How does an antibody hold a surface where greasy side chains sit among charged ones? This site on a SPOR domain-containing protein from Aureivirga mixes phenylalanine and isoleucine with glutamate, lysine and arginine, so a binder must cover the first group without stranding the second.

The target: MNAQVDQSSDISELIEKKRDFNKNHDNFIDGYQIQLFNGKEAETRKRKKEFEKDFPEIEVSLFYFNPDWRLRIGNFKTRLEATKVLNKIKSKYRGARILETKIIY

The starting antibody Fv: VH: EVQLQQSGAELVRPGALVKLSCKASGFTSTRFFMHWVKQRPEQGLEWIGRIIPNNGNTIYDPKFQGKASITADTSSNTAYLQLSSLTSEDTAVYYCARTGLDLYPSDNVYWGQGTSVTVSS VL: DIQMTQSPASLSVSVGETVTITCRASENIGNWLAWYQQKQGKSPQLLVYAASVLVDGVPSRFSGSGSGTQYSLKINSLQSEDFGNYYCQHEIILLPQTFGGGTKLEIK

Predicted complex (target, then binder):
Amino acid sequence: MNAQVDQSSDISELIEKKRDFNKNHDNFIDGYQIQLFNGKEAETRKRKKEFEKDFPEIEVSLFYFNPDWRLRIGNFKTRLEATKVLNKIKSKYRGARILETKIIY
Amino acid sequence: EVQLQQSGAELVRPGALVKLSCKASGFTSTRFFMHWVKQRPEQGLEWIGRIIPNNGNTIYDPKFQGKASITADTSSNTAYLQLSSLTSEDTAVYYCARTGLDLYPSDNVYWGQGTSVTVSS
Amino acid sequence: DIQMTQSPASLSVSVGETVTITCRASENIGNWLAWYQQKQGKSPQLLVYAASVLVDGVPSRFSGSGSGTQYSLKINSLQSEDFGNYYCQHEIILLPQTFGGGTKLEIK
Repeated sequence: MNAQVDQSSDISELIEKKRDFNKNHDNFIDGYQIQLFNGKEAETRKRKKEFEKDFPEIEVSLFYFNPDWRLRIGNFKTRLEATKVLNKIKSKYRGARILETKIIY
Repeated sequence: EVQLQQSGAELVRPGALVKLSCKASGFTSTRFFMHWVKQRPEQGLEWIGRIIPNNGNTIYDPKFQGKASITADTSSNTAYLQLSSLTSEDTAVYYCARTGLDLYPSDNVYWGQGTSVTVSS
Repeated sequence: DIQMTQSPASLSVSVGETVTITCRASENIGNWLAWYQQKQGKSPQLLVYAASVLVDGVPSRFSGSGSGTQYSLKINSLQSEDFGNYYCQHEIILLPQTFGGGTKLEIK
């Protein structure tokens, strides 16, 4: 009988920690973000720099959801708040859209 | 331009109380985490806690329970760190850091310049 | 709470060498890990987030990798401006976001 590394115990502990981790994330509420762009890394980083030049007062965040790169603005409690920001940028960034997403309350 | 401006250096006596401030300016979002971080001379970074200024929600490292109190004033975009019952172990630089109020990690991270606190008898 | 164990505590190396700094989490953190650089007398600066994503302006000689509980920061062809302190930190926002103990990177 081969000497076994006890992988089943480690995997069970990982699954249990994953469940506990997910419970903590379930404390987030439904809210809104604006997605400015998504795509490949180089283009997404280029679009981020262009946006920062055009709207230096508006924070934009770069997210990597393998393999997709996403630019998003804000965490808005209401669609009205998100729409006000979208209206400021939409003439230059016509692909920008509001996403319904989990946010921290 | 966006920045976090921290209050000036403090020289305080043991047993005293000090309240440090961190003012955010140039940010359009009012929804963020404000963190406080301690660094003793020639030592590493210690996370103290953070607040969500809009609702007052706080989390502390257990090491700082009873030592640190984090508050915020949204009307002035300022977060505060209060340290009580000061000892020589509290002599450190204290940083504030602002991160986006996001579920997932991002590059939306900014640091203040640090405030030196010296506890001297 | 999650403890972060960082190694080595210090390194003395020459310009042009390649270094690797490691960080172990006491439990799975799902690639939610940041790396910071701190120069003497300055605030920490974010280098890497989400284990592997470089911040804009960070030189490509820096790379982050790892998964689960084991993470690394690699610096290829080290430059004189890379000397300083390095810290990992987990990015789980509902928990105390503890730092690793740090790594001091010095010129040999």

Every structure and binding outcome here comes from computation, and nothing has been measured. Numbering runs sequentially along each chain. Antibody residues carry VH or VL, and unprefixed residues are the target's. Each step modifies the parent, the best design so far.

First come three VH changes: S to Q at position 29, Y to S at 104 and P to V at 105. Predicted binding is far weaker, and no reliable pose emerges. In the parent, VH Y104 in CDR-H3 rests on F63 and F65, while the other two only graze the target. Losing that ring is a plausible cause, though it isn't isolated.

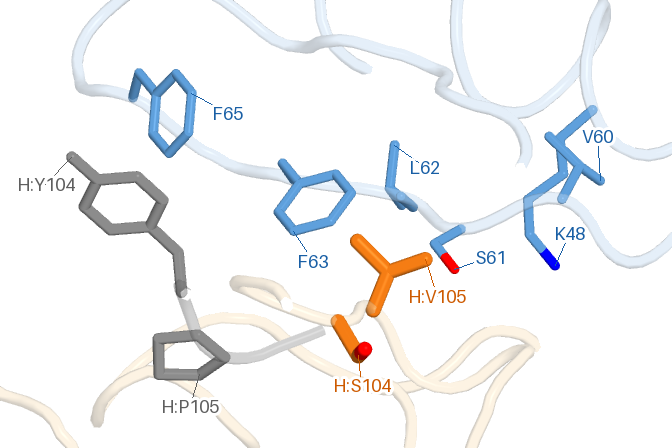
VH Y104S and P105V overlaid on the parent's pose near F63 and F65, with old side chains gray, new ones orange and target residues blue. Only one of the repeated predictions is pictured each time, with dashes for its possible hydrogen bonds; the discussion ignores those that don't recur across predictions.

After T to Y at VH position 28, V to L at VL 53 and D to W at VL 56, computed affinity is much lower. The tyrosine loses threonine's hydrogen bond to the E57 backbone, and the tryptophan trades a salt bridge with R45 for packing. The leucine still meets Y64 and W69, but the pose shifts and CDR-H3 loses its hydrogen bonds to N75.

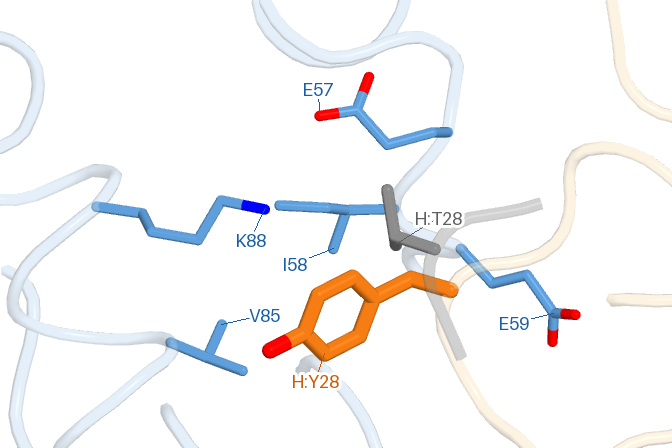
VH T28Y near E57, E59 and V85.

With F to I at VH position 27 and P to A at VH 105, the modelled complex weakens sharply. The CDR-H1 phenylalanine lies against E59, whereas isoleucine finds no lasting contact. The alanine only brushes the target and may make CDR-H3 floppier. Either could explain the accompanying shift in pose.

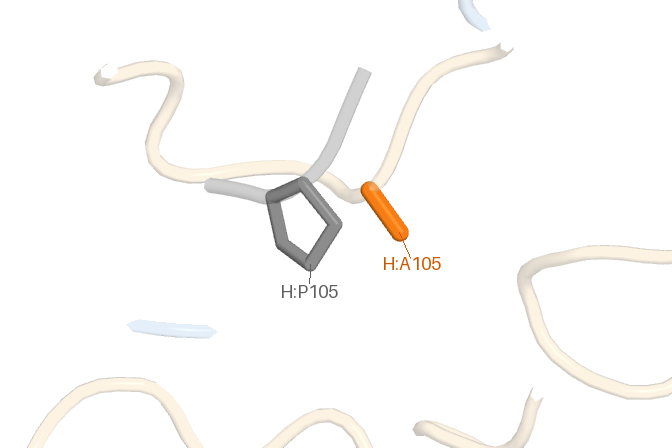
VH P105A, with no target residue close enough to draw.

Y to M at VH position 104 is probably indistinguishable from the parent in predicted binding. The pose moves, but methionine still covers F63 and F65 and also reaches Q7. A long nonpolar side chain apparently serves as well as a ring. The parent stays.

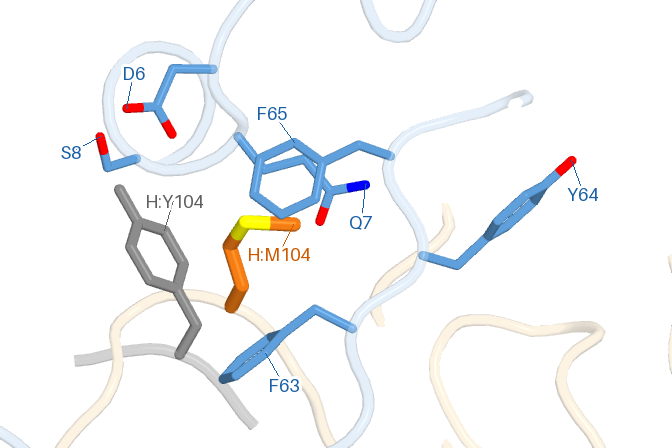
VH Y104M beside Q7, F63 and F65.

After Y to P at VH position 104 and L to F at VL 95, expected affinity is far lower, with no dependable pose. Proline probably lacks the reach to cover F63 and F65, and it constrains the backbone. VL L95 has no stable contact in the parent, but its replacement could contribute too.

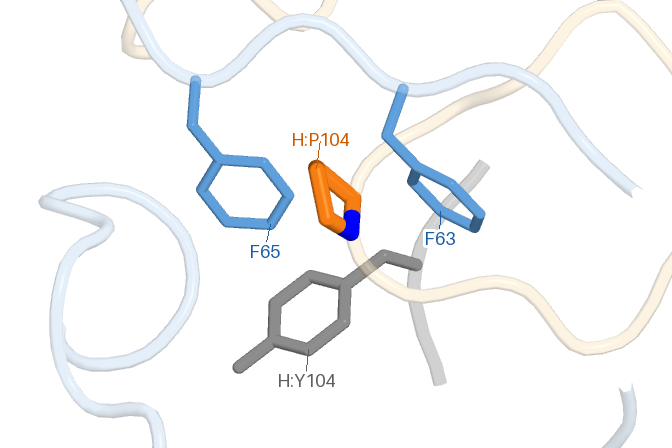
VH Y104P near F63 and F65.

Owing to V to T at VL position 53, the predicted complex weakens greatly and has no trustworthy pose. This CDR-L2 valine nestles against Y64 and W69. Threonine has nearly the same shape, so putting a hydroxyl against those rings is the likely cost.

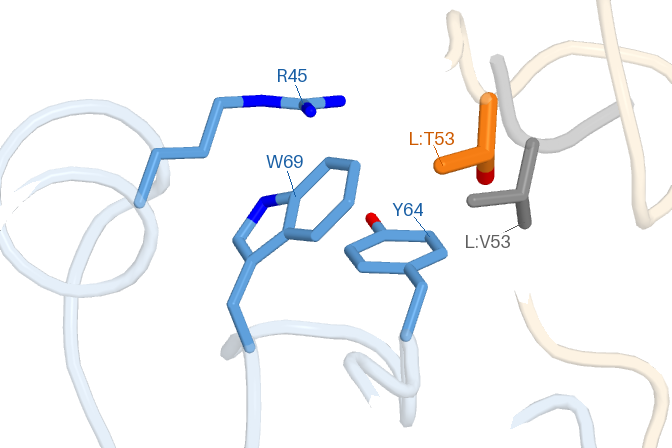
VL V53T near R45, Y64 and W69.

D to P at VL position 56 is predicted to bind far more loosely, again without a credible pose. Proline cannot replace aspartate's salt bridge to R45 and may distort the loop. Like the earlier tryptophan, it removes a negative charge facing a basic helix.

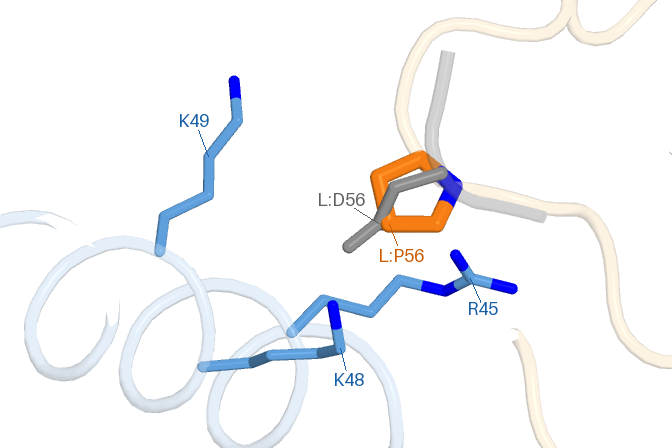
VL D56P facing R45, K48 and K49.

After N to H at VH position 54 and N to S at VH 57, computed affinity is higher. Neither CDR-H2 asparagine engages the target steadily. Now histidine lies against Y105, and serine hydrogen-bonds to D26 and the H25 backbone. Either or both may be responsible, and the pair passes into the new parent.

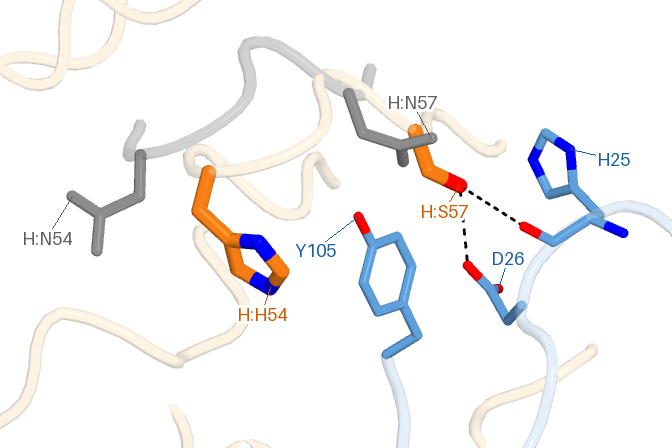
VH N54H and N57S with H25, D26 and Y105.

With I to T at VL position 29, the modelled complex holds about as well as before. A glancing contact with L14 disappears, as do the VL E27 salt bridge to K18 and VL W32's packing on I15. VH Y104 picks up Q7. This edge seems forgiving, but the change is not kept.

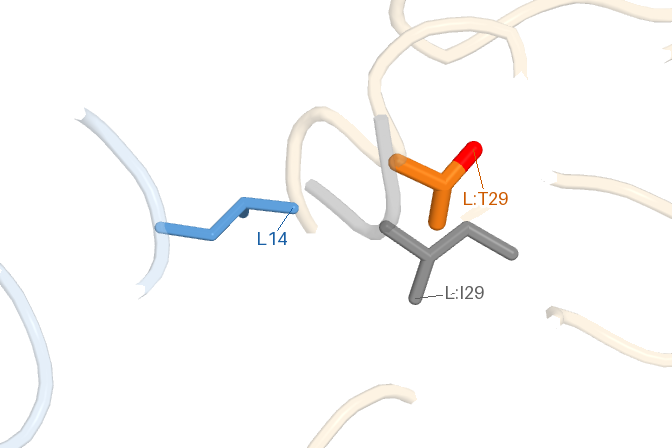
VL I29T near L14.

D to E at VH position 107 is predicted to bind more tightly than the parent. Aspartate pairs with K48 and contacts L62, while glutamate, one methylene longer, pairs with R45 instead. The pose shifts, VH S57 and D102 form hydrogen bonds to N27 and S61 respectively, and VH L101 meets Y105. The longer reach may allow better seating overall. This becomes the parent.

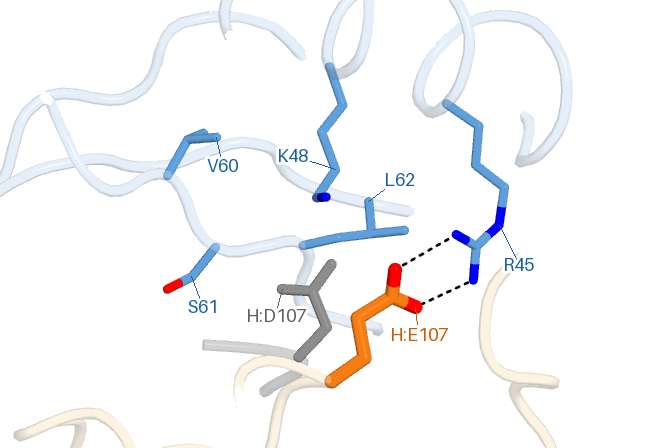
VH D107E with R45, K48 and L62.

After D to A at VH position 102, expected affinity is much lower, and no reliable pose is found. The aspartate hydrogen-bonds to S61 and leans on F63. Alanine cannot make that bond, which may matter in this parent.

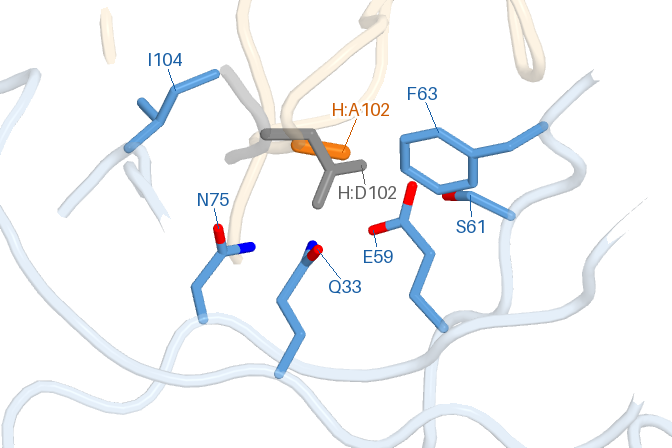
VH D102A near S61, F63 and N75.

With D to A at VH position 102 and L to Y at VH 103, the predicted complex again weakens severely. Alanine merely skims I104. Tyrosine keeps leucine's partners, I15, F28, K102 and I104, and VH Y104 gains a hydrogen bond to Q33, but evidently neither offsets the loss.

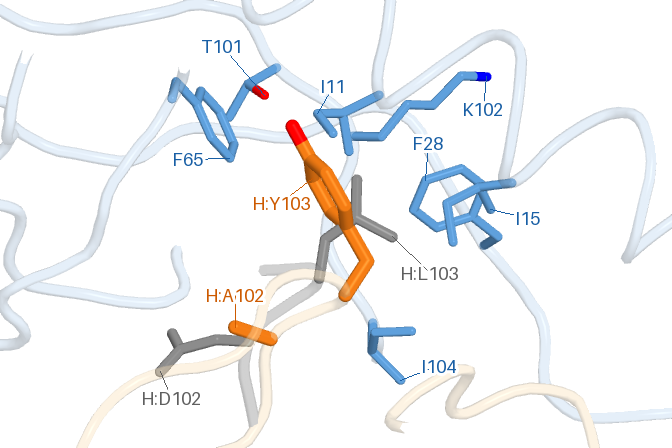
VH D102A and L103Y near I15, F28, K102 and I104.

V to I at VL position 53 is predicted to bind more loosely. Isoleucine still touches Y64 and W69, but nearby VL Y49 loses its hydrogen bond to the L62 backbone. Taken with the threonine result, this suggests a spot sensitive to both size and polarity.

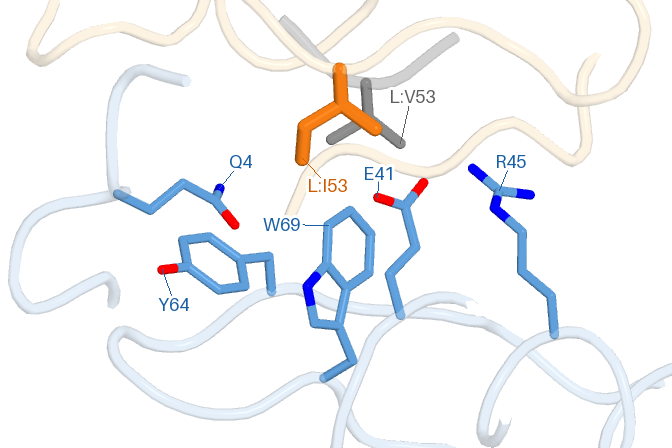
VL V53I beside Y64 and W69.

After S to Y at VH position 106, computed affinity is far lower. Serine fits against F63, whereas tyrosine reaches S61 and hydrogen-bonds to E59. Meanwhile VH N108 loses its hydrogen bonds to S61 and the V60 backbone, suggesting that the ring displaces a better arrangement.

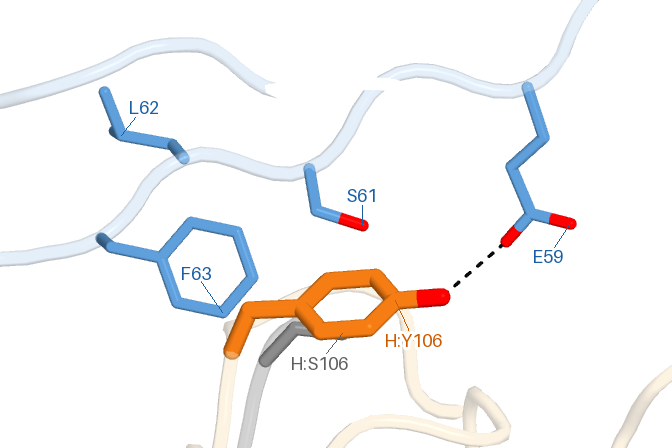
VH S106Y along E59, S61 and F63.

With L to I at VH position 103, W to Y at VL 32 and V to A at VL 55, the modelled complex weakens drastically and has no convincing pose. Of the three original residues, only VH L103 is well embedded, among I15, F28, K102 and I104. Branching nearer the backbone might spoil that fit, though the blame cannot be assigned.

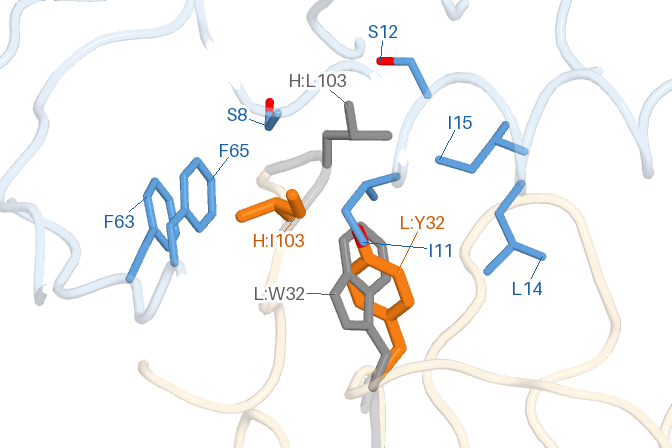
VH L103I and VL W32Y overlaid on the parent's pose near I11, I15 and F65.

Three VH changes, R to S at position 31, G to T at 100 and D to A at 102, are predicted to bind more tightly than the parent. Serine gives up arginine's hold on Y105. Threonine packs against and hydrogen-bonds to E59, which glycine hardly reaches, and alanine stays on F63. VH F27 also settles across E57, I58 and E59. These gains may compensate for the alanine, so costly on its own, but no change is isolated here. All three are kept.

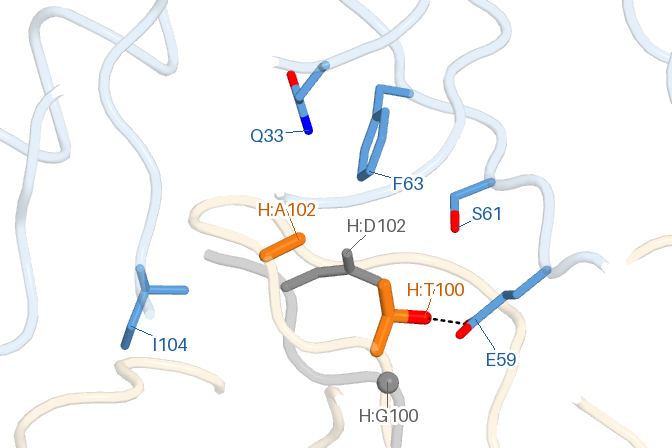
VH D102A and G100T near E59, S61 and F63.

That makes the best design overall, with far stronger predicted binding than the start: VH: EVQLQQSGAELVRPGALVKLSCKASGFTSTSFFMHWVKQRPEQGLEWIGRIIPHNGSTIYDPKFQGKASITADTSSNTAYLQLSSLTSEDTAVYYCARTTLALYPSENVYWGQGTSVTVSS VL: DIQMTQSPASLSVSVGETVTITCRASENIGNWLAWYQQKQGKSPQLLVYAASVLVDGVPSRFSGSGSGTQYSLKINSLQSEDFGNYYCQHEIILLPQTFGGGTKLEIK

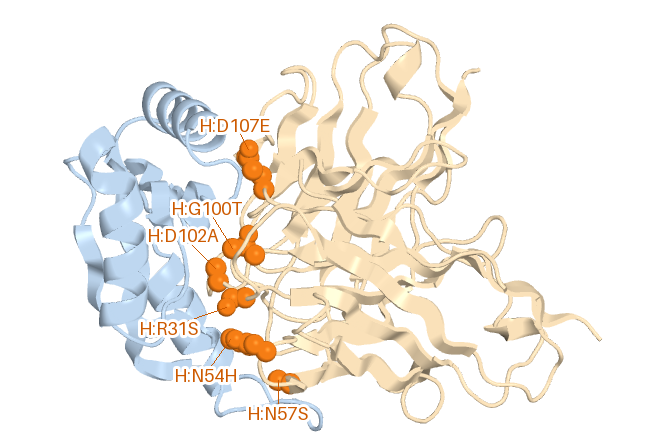
The final complex, with the target pale blue, the antibody pale orange and side chains that differ from the start as orange spheres.

The predictions favor a nonpolar core with well-placed polar partners around it. CDR-H3 supplies much of that core, with leucine at VH 103 against F28 and I104, and a large hydrophobic side chain, tyrosine or methionine, at VH 104 over F63 and F65. Valine suits VL 53 beside W69, and a small residue suits VH 106.

Along the target's E57 to S61 stretch, the favored design uses VH F27 for packing, VH R98 for a salt bridge, and VH T28, T100 and N108 for hydrogen bonds. The basic helix bearing R45 and K49 is met by acids, VH E107 and VL D56. In CDR-H2, VH H54 and S57 together extend the interface to Y105 and N27.

The models argue against adding bulk at VH 106 or VL 53, making VL 53 polar, or putting proline at VL 56. Short side chains at VH 104 are suspect, though tried only in combination. Removing the VH 102 aspartate is tolerated only alongside the changes at VH 31 and 100, so judge it together with its neighbors.